The target is the flagellar motor protein MotB from Bacteroidota, possibly a single domain of it: MQDTKLLFFFFLTGSMFTLQAQKMNAPSSQADKPIDIIKVYEMVVAEGYESSQIFETLATENFYLSNFEEAKKWFEKLFALNPNPEPLAYYRYAKSLEALKDLEKANQYLALYNSKLNK

The starting binder is a nanobody of 114 residues: QVQLVETGGGLVQPGGSLRLSCTASGFTFDVFLMTWYRQAPGKQRELVAVIFNPIDYTNYTDSVRGRFTISRDNTKNMVYLQMNSLKPEDTAVYYCNVYGSDSWGQGTQVTVSS

The predicted pose of the binder on its target:
């Protein structure tokens, strides 16, 4: 089941792509080494191609792998390029900061997330 | 809205070849990772090949590396999957997509059987 980042953002927000740290999910062939999307997009960024979609994908993929330092980095690049992304970006960024013990900023971004839900 | 139309599937004997085609529309060409997935009966859809549009960077799962080649024709807005040395385990519905999209085409059936 899908991973993903998928599931409970059905029809709300959400990426339909793989979610959670990869102990399971799709696309997967269990006999087959999957393509590492993080490495692909890191190479793409290194070649100078940037967009909010690329940064959001990198941030979200790293978040689900519990790579919170990397997730933080890519969320910060996302916010620099797109100052008003979808609300889940604020939540995942806050949870990444929380995991990294930056609790003041984490609480700031949780408040931002909640304010976007109450619009 | 991304719209994808896959063609070129069919029935082929083991060791044979097929070339799949994908017409993609409804998105900008600024920055994409174009993909081929496949889904065998009763299995989850799996990513098998990618191409990064601006520079033709490609990658594959190990089970198809060396046998499948993803490519692109920018003048026709098409993505291709050349499949050589086909095996029964390649039997699946094949889909193309833009990575990140939840809009899927109908796919094209590839059946490898003697």
């Amino acid at each position: 089941m899908q991973d993903t980042k998928l599931l409970f953002f059905f029809f709300l927000t959400g990426s339909m792509f793989t979610l959670q740290a990869q102990k399971m999910n799709a696309p997967s062939s269990q006999a087959d080494k999957p393509i590492d999307i993080i490495k692909v997009y890191e190479m793409v960024v290194a070649e100078g191609y940037e967009s909010s979609q690329i940064f959001e994908t990198l941030a979200t993929e790293n978040f689900y792998l519990s790579n919170f330092e990397e997730a933080k980095k890519w969320f910060e690049k996302l916010f620099a390029l797109n100052p008003n992304p979808e609300p889940l970006a604020y939540y995942r960024y806050a949870k990444s900061l929380e995991a990294l013990k930056d609790l003041e900023k984490a609480n700031q971004y949780l408040a931002l997330y909640n304010s976007k839900l109450n619009k | 809205q991304v719209q994808l139309v896959e063609t070129g599937g069919g029935l082929v004997q083991p060791g044979g070849s097929l070339r799949l085609s994908c017409t993609a529309s409804g998105f900008t060409f600024d920055v994409f990772l174009m993909t081929w997935y496949r889904q065998a009966p009763g299995k989850q859809r799996e990513l098998v090949a990618v191409i990064f549009n601006p520079i033709d960077y490609t990658n594959y799962t190990d089970s198809v590396r060396g046998r499948f080649t993803i490519s692109r024709d920018n003048t026709k807005n098409m993505v291709y999957l050349q499949m050589n040395s086909l095996k029964p385990e390649d039997t699946a519905v094949y889909y193309c997509n833009v990575y990140g999209s939840d809009s899927w085409g109908q796919g094209t059936q590839v059946t490898v059987s003697s």

The site on the target is a largely hydrophobic helical surface formed by Ile37, Val40, Tyr41, Met43, Val44, Ile54 and Thr57, with Gln53 and Glu61 as polar neighbours. Target loops add Asp32, Ile35 and Tyr49. The nanobody covers this surface with all three CDRs and part of its framework. Numbering runs sequentially along each chain, without an antibody scheme.

All structures here are computer models, and every effect on binding is predicted from them, not measured. Each round mutates the incumbent, the best binder so far, and is compared with it.

## Round 1: F52G

Binding after F52G is predicted to be much weaker. In the incumbent, Phe52 of CDR2 lays its ring against the target's Val44 and Tyr49. Glycine removes the side chain, and the model no longer places the nanobody reliably. The ring probably supplies an important piece of buried hydrophobic surface, though glycine may also loosen the loop.

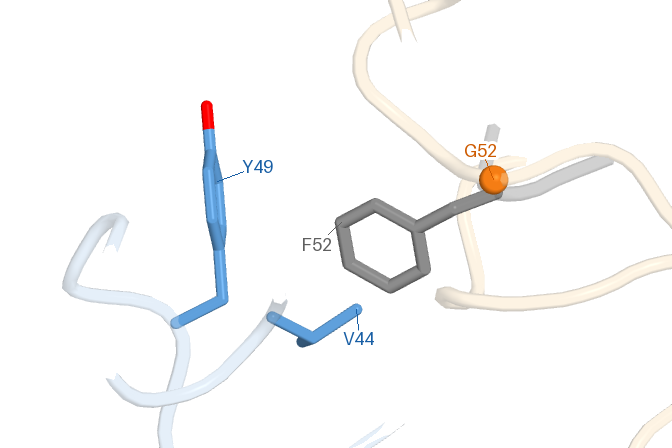
F52G near the target's Val44 and Tyr49, overlaid on the earlier pose, with the old side chain gray, the new residue orange and the target's residues blue. Here and below, any dashes link polar atoms that lie close in one sampled model; only those that persist from model to model count as bonds in the text.

## Round 2: L33F/S101A

The predicted effect of L33F/S101A on binding is strongly negative. Leu33 of CDR1 rests on the target's Val40 and Tyr41, while Ser101 of CDR3 has no lasting contact. The variant finds no dependable binding position. A rigid ring may fit poorly where leucine sits, but the two mutations cannot be separated.

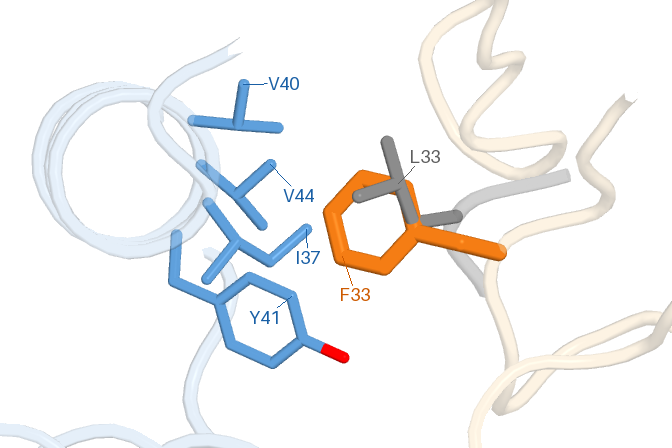
L33F beside the target's Ile37, Val40, Tyr41 and Val44.

## Round 3: L33A/S103D

The L33A/S103D variant, set against the incumbent, is expected to bind far more weakly. Alanine shortens the side chain that meets the target's Val40 and Tyr41, and aspartate adds charge at a CDR3 position with no regular contact. The docking becomes uncertain. Lost hydrophobic contact is a plausible cause, although the new charge may contribute.

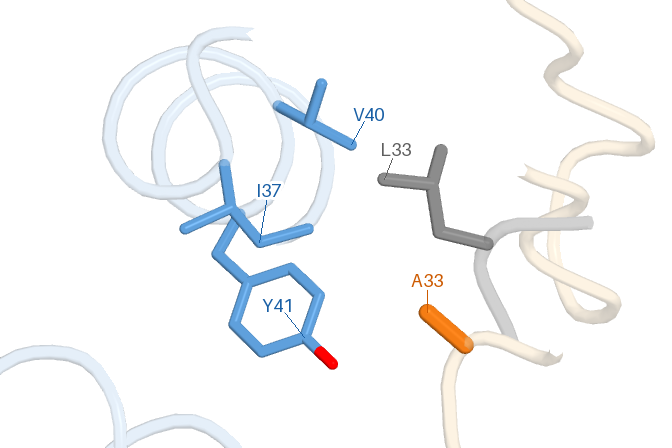
L33A beside the target's Ile37, Val40 and Tyr41.

## Round 4: F52G/Y99K

Should F52G/Y99K be made, recognition of the target is predicted to deteriorate sharply. Tyr99 of CDR3 lies against the target's Ile37, Tyr41 and Thr57, and hydrogen bonds to Glu61 and, through a backbone contact, to Gln53. Lysine could in principle pair with that glutamate, but no credible pose emerges. Since F52G is damaging alone, this says little about lysine.

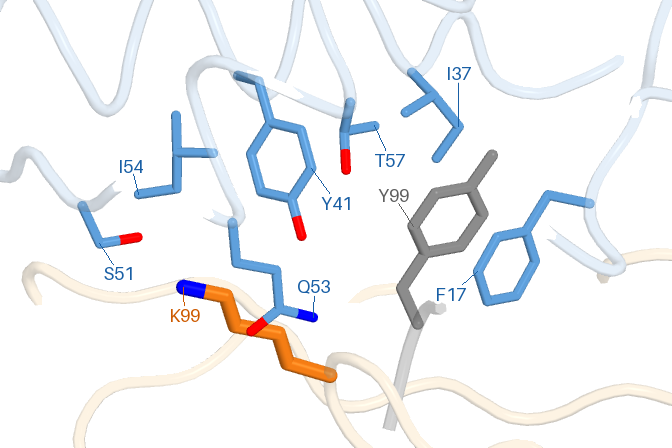
Y99K overlaid on the earlier pose, near the target's Ile37, Tyr41, Gln53 and Thr57.

## Round 5: F32P/N59V

For F32P/N59V, the computed verdict is a gain. Asn59 of CDR2 only grazes the target's Ile35 and Val40, whereas valine settles against both as the pose shifts. A nonpolar side chain plausibly suits these aliphatic neighbours better than an amide. Binder position 32 makes no sustained contact before or after, but proline could help by shaping CDR1. Both mutations pass into the new incumbent.

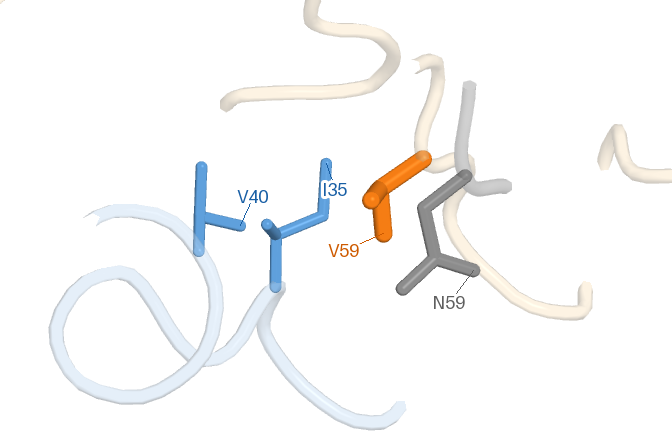
N59V beside the target's Ile35 and Val40.

## Round 6: Y57W

Binding after Y57W is modelled as much weaker. Tyr57 of CDR2 covers the target's Val40 and Met43. Tryptophan keeps Met43 but trades Val40 for Glu47, the pose shifts, and the framework's Thr61 loses touch with the target's Asp32. The larger ring apparently cannot sit where tyrosine does.

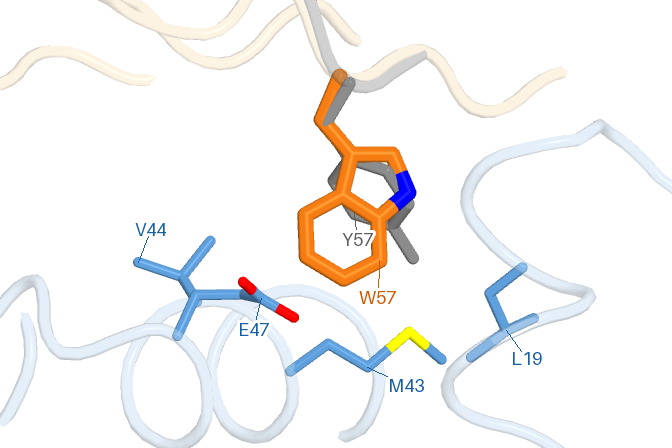
Y57W near the target's Met43, Val44 and Glu47, with the old binder overlaid on the new pose.

## Round 7: F52I/I55N

The computed effect of F52I/I55N is strongly negative. Isoleucine at binder position 52 still reaches the target's Val44 and Tyr49. Ile55 of CDR2 leans on the target's Glu47 and Tyr49, and asparagine replaces this packing with a hydrogen bond to Tyr49. The nanobody adopts a different pose. The new bond seemingly cannot make up for the nonpolar surface given up at the two positions.

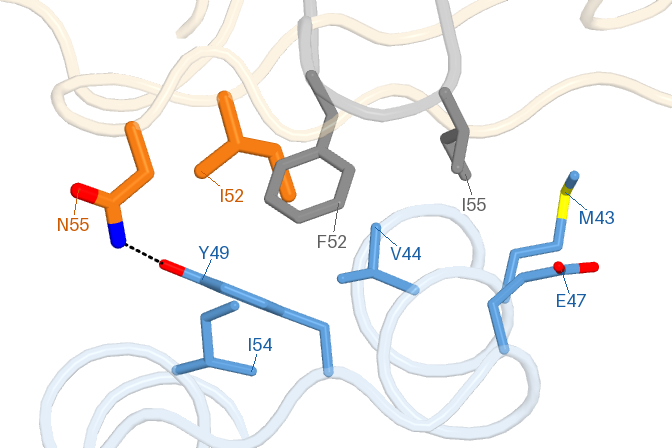
F52I/I55N among the target's Met43, Val44, Glu47 and Tyr49.

## Round 8: L33F/Y99D

Compared with the incumbent, L33F/Y99D is predicted to be a far weaker binder. Phenylalanine again replaces the leucine facing the target's Val40 and Tyr41. Aspartate removes the ring lying on the target's Ile37, Thr57 and Glu61, and it could repel that glutamate, to which tyrosine hydrogen bonds. Either change might explain why the model cannot settle on a pose.

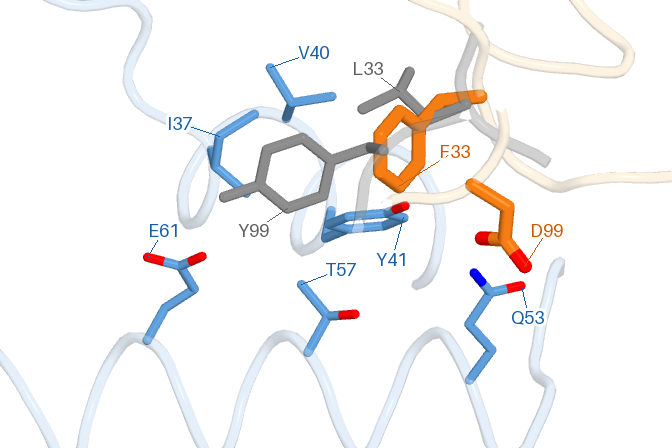
L33F/Y99D overlaid on the earlier pose, near the target's Ile37, Val40, Tyr41, Thr57 and Glu61.

## Round 9: Y57V/Y99L

With Y57V/Y99L, recognition is expected to deteriorate severely. Both binder tyrosines become smaller aliphatic residues, and the placement turns unreliable. Valine has less reach toward the target's Val40 and Met43, and leucine has no hydroxyl for its Glu61. Hydrophobicity alone appears insufficient at one or both positions.

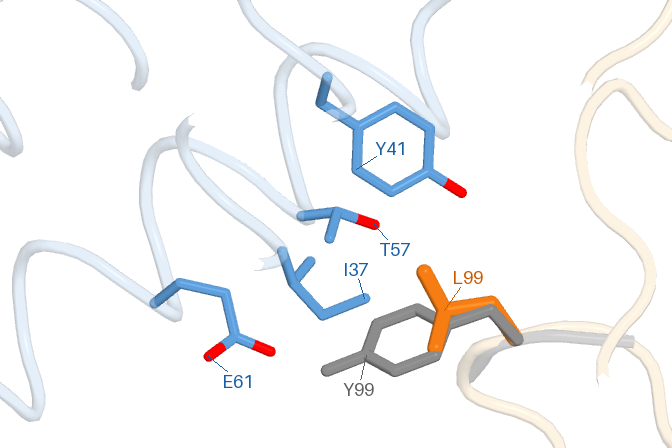
Y99L overlaid on the earlier pose, near the target's Ile37, Tyr41, Thr57 and Glu61.

## Round 10: L33T/Y57R

The computed verdict on L33T/Y57R is a large loss. The binder's Leu33 and Tyr57 both touch the target's Val40, with Tyr41 and Met43 as their respective other partners. Threonine and arginine bring polarity and charge to this nonpolar patch, which may be why no convincing complex forms.

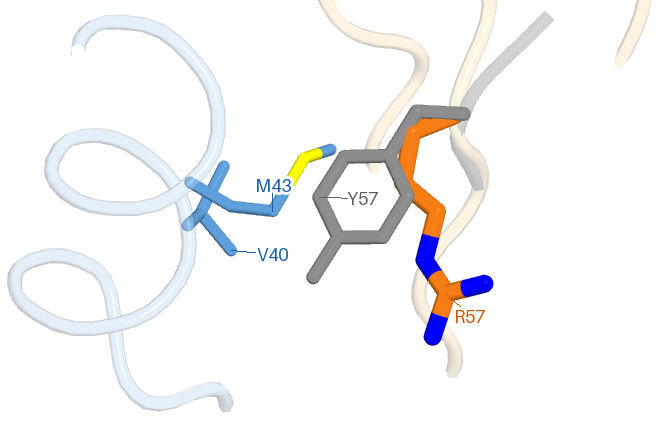
Y57R overlaid on the earlier pose, near the target's Val40 and Met43.

## Round 11: I55P/Y99P

Predicted binding after I55P/Y99P is much weaker. The mutations remove the side chains facing the target's Glu47 and Tyr49 in CDR2, and its Ile37, Thr57 and Glu61 in CDR3. The pose is left undefined. Proline also restricts the backbone, so distorted loops may add to the lost contacts.

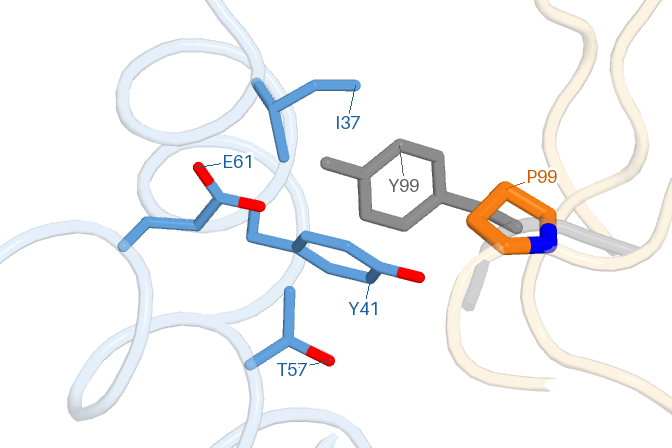
Y99P overlaid on the earlier pose, near the target's Ile37, Tyr41, Thr57 and Glu61.

## Round 12: V98T/Y99F

The modelled effect of V98T/Y99F is strongly negative, and no trustworthy pose remains. Phenylalanine keeps the ring of the binder's Tyr99 but lacks the hydroxyl, which suggests that the hydrogen bond to the target's Glu61 matters. However, Val98, which has no regular target contact, may support CDR3 in a way threonine cannot.

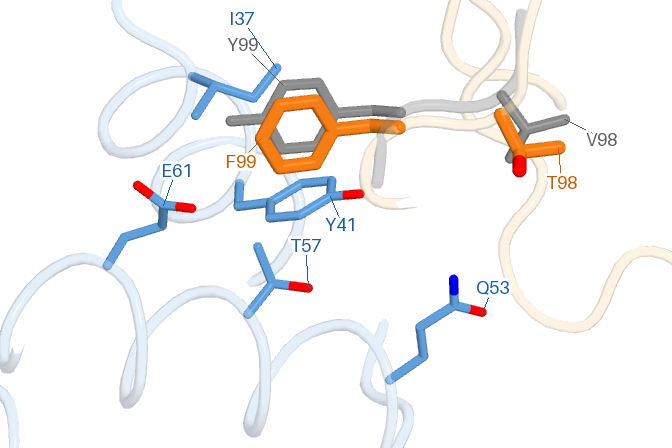
V98T/Y99F near the target's Ile37, Tyr41, Thr57 and Glu61.

## Round 13: S101L

The S101L variant is predicted to bind more strongly than the incumbent. Neither serine nor leucine at this CDR3 position touches the target consistently. Elsewhere, the framework's Asp62 gains a backbone hydrogen bond to the target's Asp32. The contacts do not explain how the mutation helps, so the effect may be indirect. S101L is carried forward.

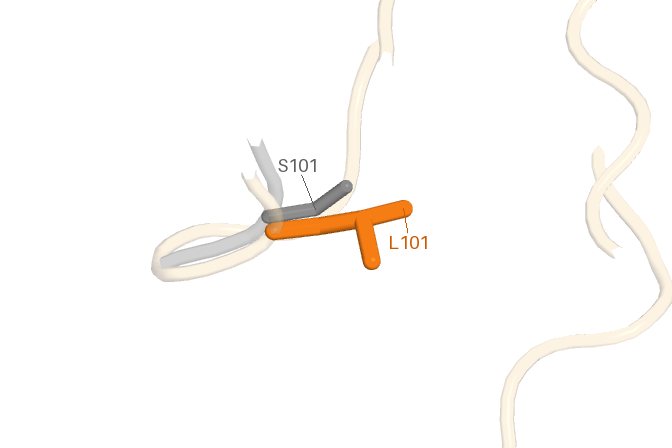
S101L with the old binder overlaid on the new pose and no target residue near enough to draw.

## Round 14: V31T/Y99L

Should V31T/Y99L be made, recognition is expected to fall steeply. Val31 of CDR1 touches the target's Ile54, and threonine loses that contact. Leucine at binder position 99 retains the target's Tyr41 but gives up Ile37, Thr57 and the bond to Glu61.

In the shifted pose, the binder's Pro32, Leu33 and Phe52 pick up the target's Tyr49, Val44 and Met43, respectively. Meanwhile, its Phe29, Ile55 and Tyr57 lose the target's Gln53, Tyr49 and Val40. The new contacts appear to be poor substitutes.

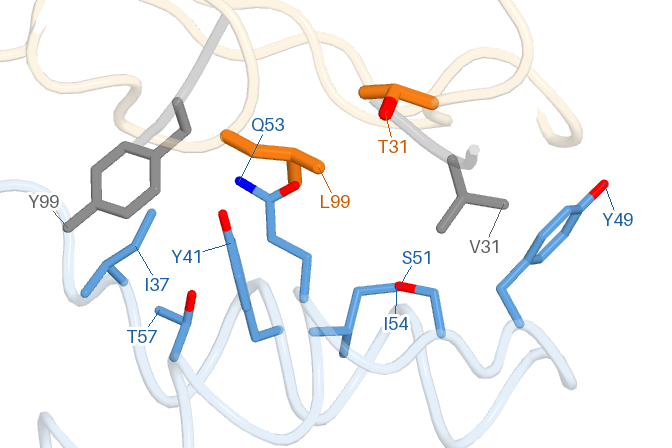
V31T/Y99L near the target's Ile37, Tyr41, Tyr49, Ile54 and Thr57.

## Round 15: V31L/N53T

For V31L/N53T, the predicted verdict is a gain. Leucine at binder position 31 keeps valine's contact with the target's Ile54 and also reaches Tyr49, plausibly burying more hydrophobic surface. Position 53 of CDR2 has no persistent contact as either asparagine or threonine, though an indirect contribution is possible. The incumbent takes on both mutations.

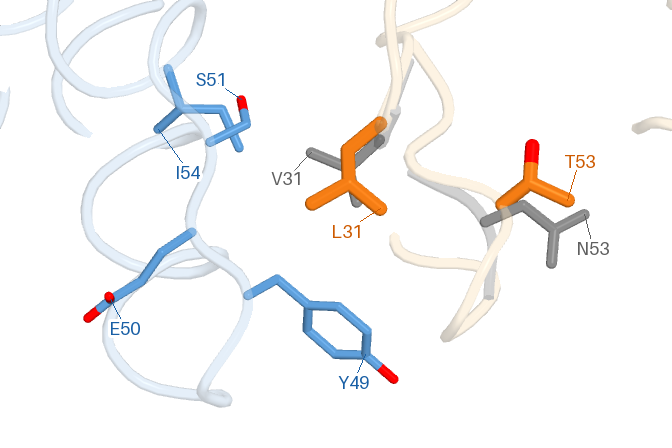
V31L/N53T near the target's Tyr49, Glu50, Ser51 and Ile54.

## Round 16: P54M/Y99M

Binding after P54M/Y99M is computed to be far weaker. Pro54 of CDR2 sits against the target's Tyr49, while the binder's Tyr99 meets the target's Ile37, Thr57 and Glu61. With methionine at both positions, the model cannot place the binder with any certainty. These flexible chains probably reproduce neither proline's rigidity nor tyrosine's ring and hydrogen bond.

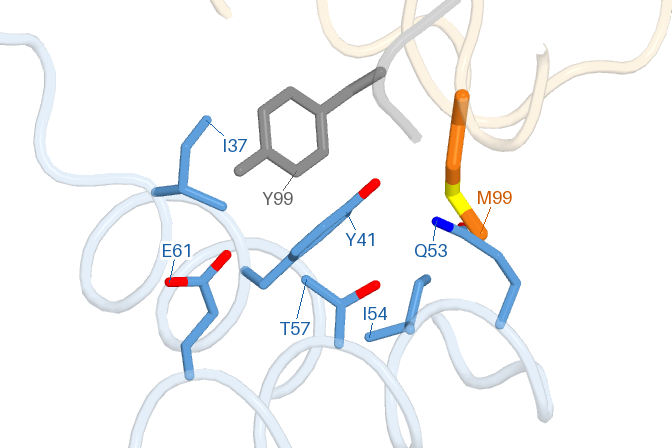
Y99M overlaid on the earlier pose, near the target's Ile37, Tyr41, Thr57 and Glu61.

## Round 17: Y57F

The predicted effect of Y57F is strongly negative. Without its hydroxyl, the ring moves from the target's Val40 and Met43 to Met43 and Val44. As the pose shifts, the binder's Leu33 exchanges the target's Val40 for Ile37, and Phe52 gains the target's Ile54. The binder's Phe29 and Leu31 lose the target's Gln53 and Tyr49, respectively.

Tyrosine shows no hydrogen bond to the target here, so the hydroxyl's role is unexplained. As with tryptophan, though, the predicted drop comes with the ring leaving the target's Val40.

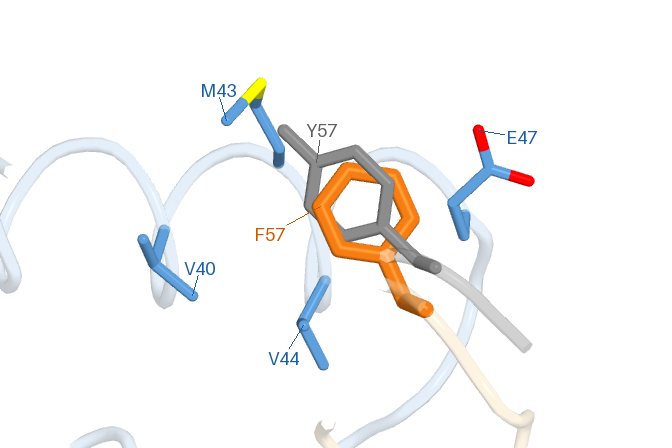
Y57F beside the target's Val40, Met43, Val44 and Glu47.

## Round 18: V50H/I55V

Set against the incumbent, V50H/I55V is expected to be a much weaker binder. Val50 of CDR2 nestles against the target's Ile35 and Val40, where histidine is likely too bulky and polar. Valine at binder position 55 offers less surface to the target's Glu47 and Tyr49. No well-defined pose results, and either mutation could be responsible.

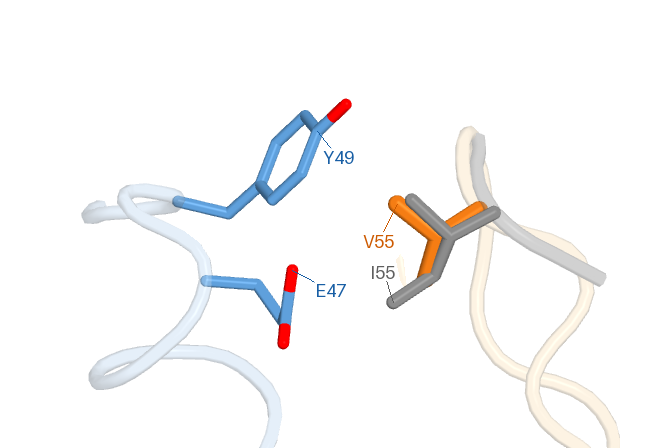
I55V overlaid on the earlier pose, near the target's Glu47 and Tyr49.

## Round 19: L31G/V50A

With L31G/V50A, recognition is predicted to deteriorate greatly. Glycine gives up leucine's contacts with the target's Tyr49 and Ile54. Alanine loses the target's Val40 and only brushes Ile35, and the binder's Phe29 parts from the target's Gln53. Trimming both side chains probably leaves hydrophobic surface poorly covered.

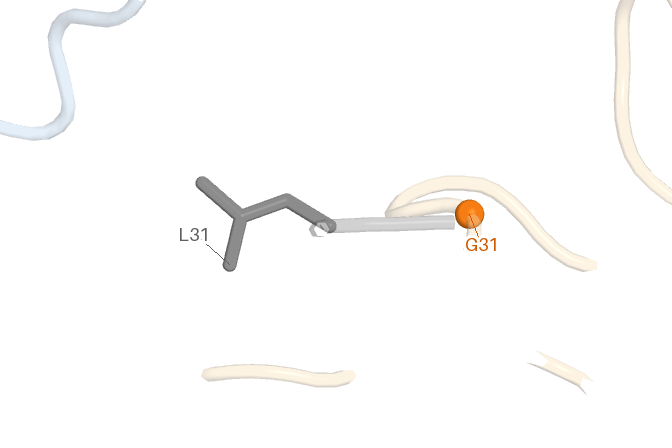
L31G with the old binder overlaid on the new pose and no target residue near enough to draw.

## The resulting design

The best design overall is the incumbent from round 15, carrying V31L/F32P/N53T/N59V/S101L. It is predicted to bind far better than the starting nanobody, and its interface is modelled with confidence.

Its sequence is: QVQLVETGGGLVQPGGSLRLSCTASGFTFDLPLMTWYRQAPGKQRELVAVIFTPIDYTVYTDSVRGRFTISRDNTKNMVYLQMNSLKPEDTAVYYCNVYGLDSWGQGTQVTVSS

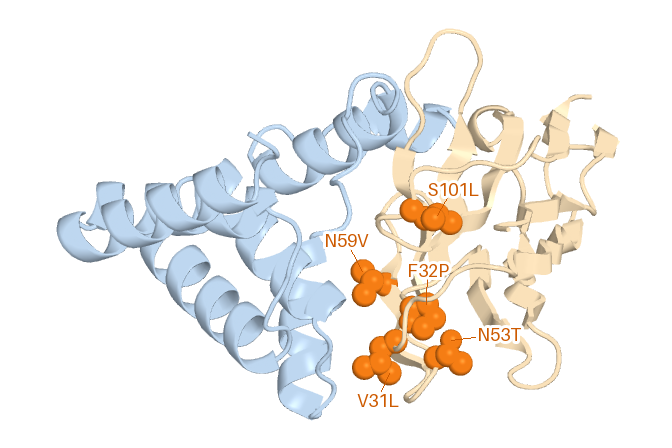
The whole final complex, with the target pale blue, the binder pale orange and the side chains that differ from the start shown as orange spheres.

## What this target wants from a binder

The predictions favor closely fitted hydrophobic side chains around a few aromatic anchors. The clearest evidence is for the binder's Phe52, against the target's Val44 and Tyr49, and its Tyr57, against the target's Val40 and Met43. At the latter position even phenylalanine and tryptophan fare badly. The binder's Tyr99 also looks worth keeping, with its ring on the target's Ile37 and Thr57 and its hydrogen bond to Glu61, although it is only ever replaced alongside another mutation.

Around these anchors, paired mutations point to medium-sized aliphatic residues. The binder's Leu31 bridges the target's Tyr49 and Ile54, Leu33 covers the target's Val40 and Tyr41, and Val50 and Val59 share the target's Ile35 and Val40. The binder's Pro54 and Ile55 both rest on the target's Tyr49. Leucine is also favored at binder position 101, without any direct contact. The framework, untested here, adds Leu47 against the target's Ile35 and Ile37, and hydrogen bonds from Asp62 and Ser63 to the target's Asp32.

The predictions argue against shrinking these hydrophobic contacts, forcing larger rings into them, or replacing them with polar or charged groups. They favor leaving the aromatic anchors intact and extending nonpolar contact where a side chain falls just short of the target.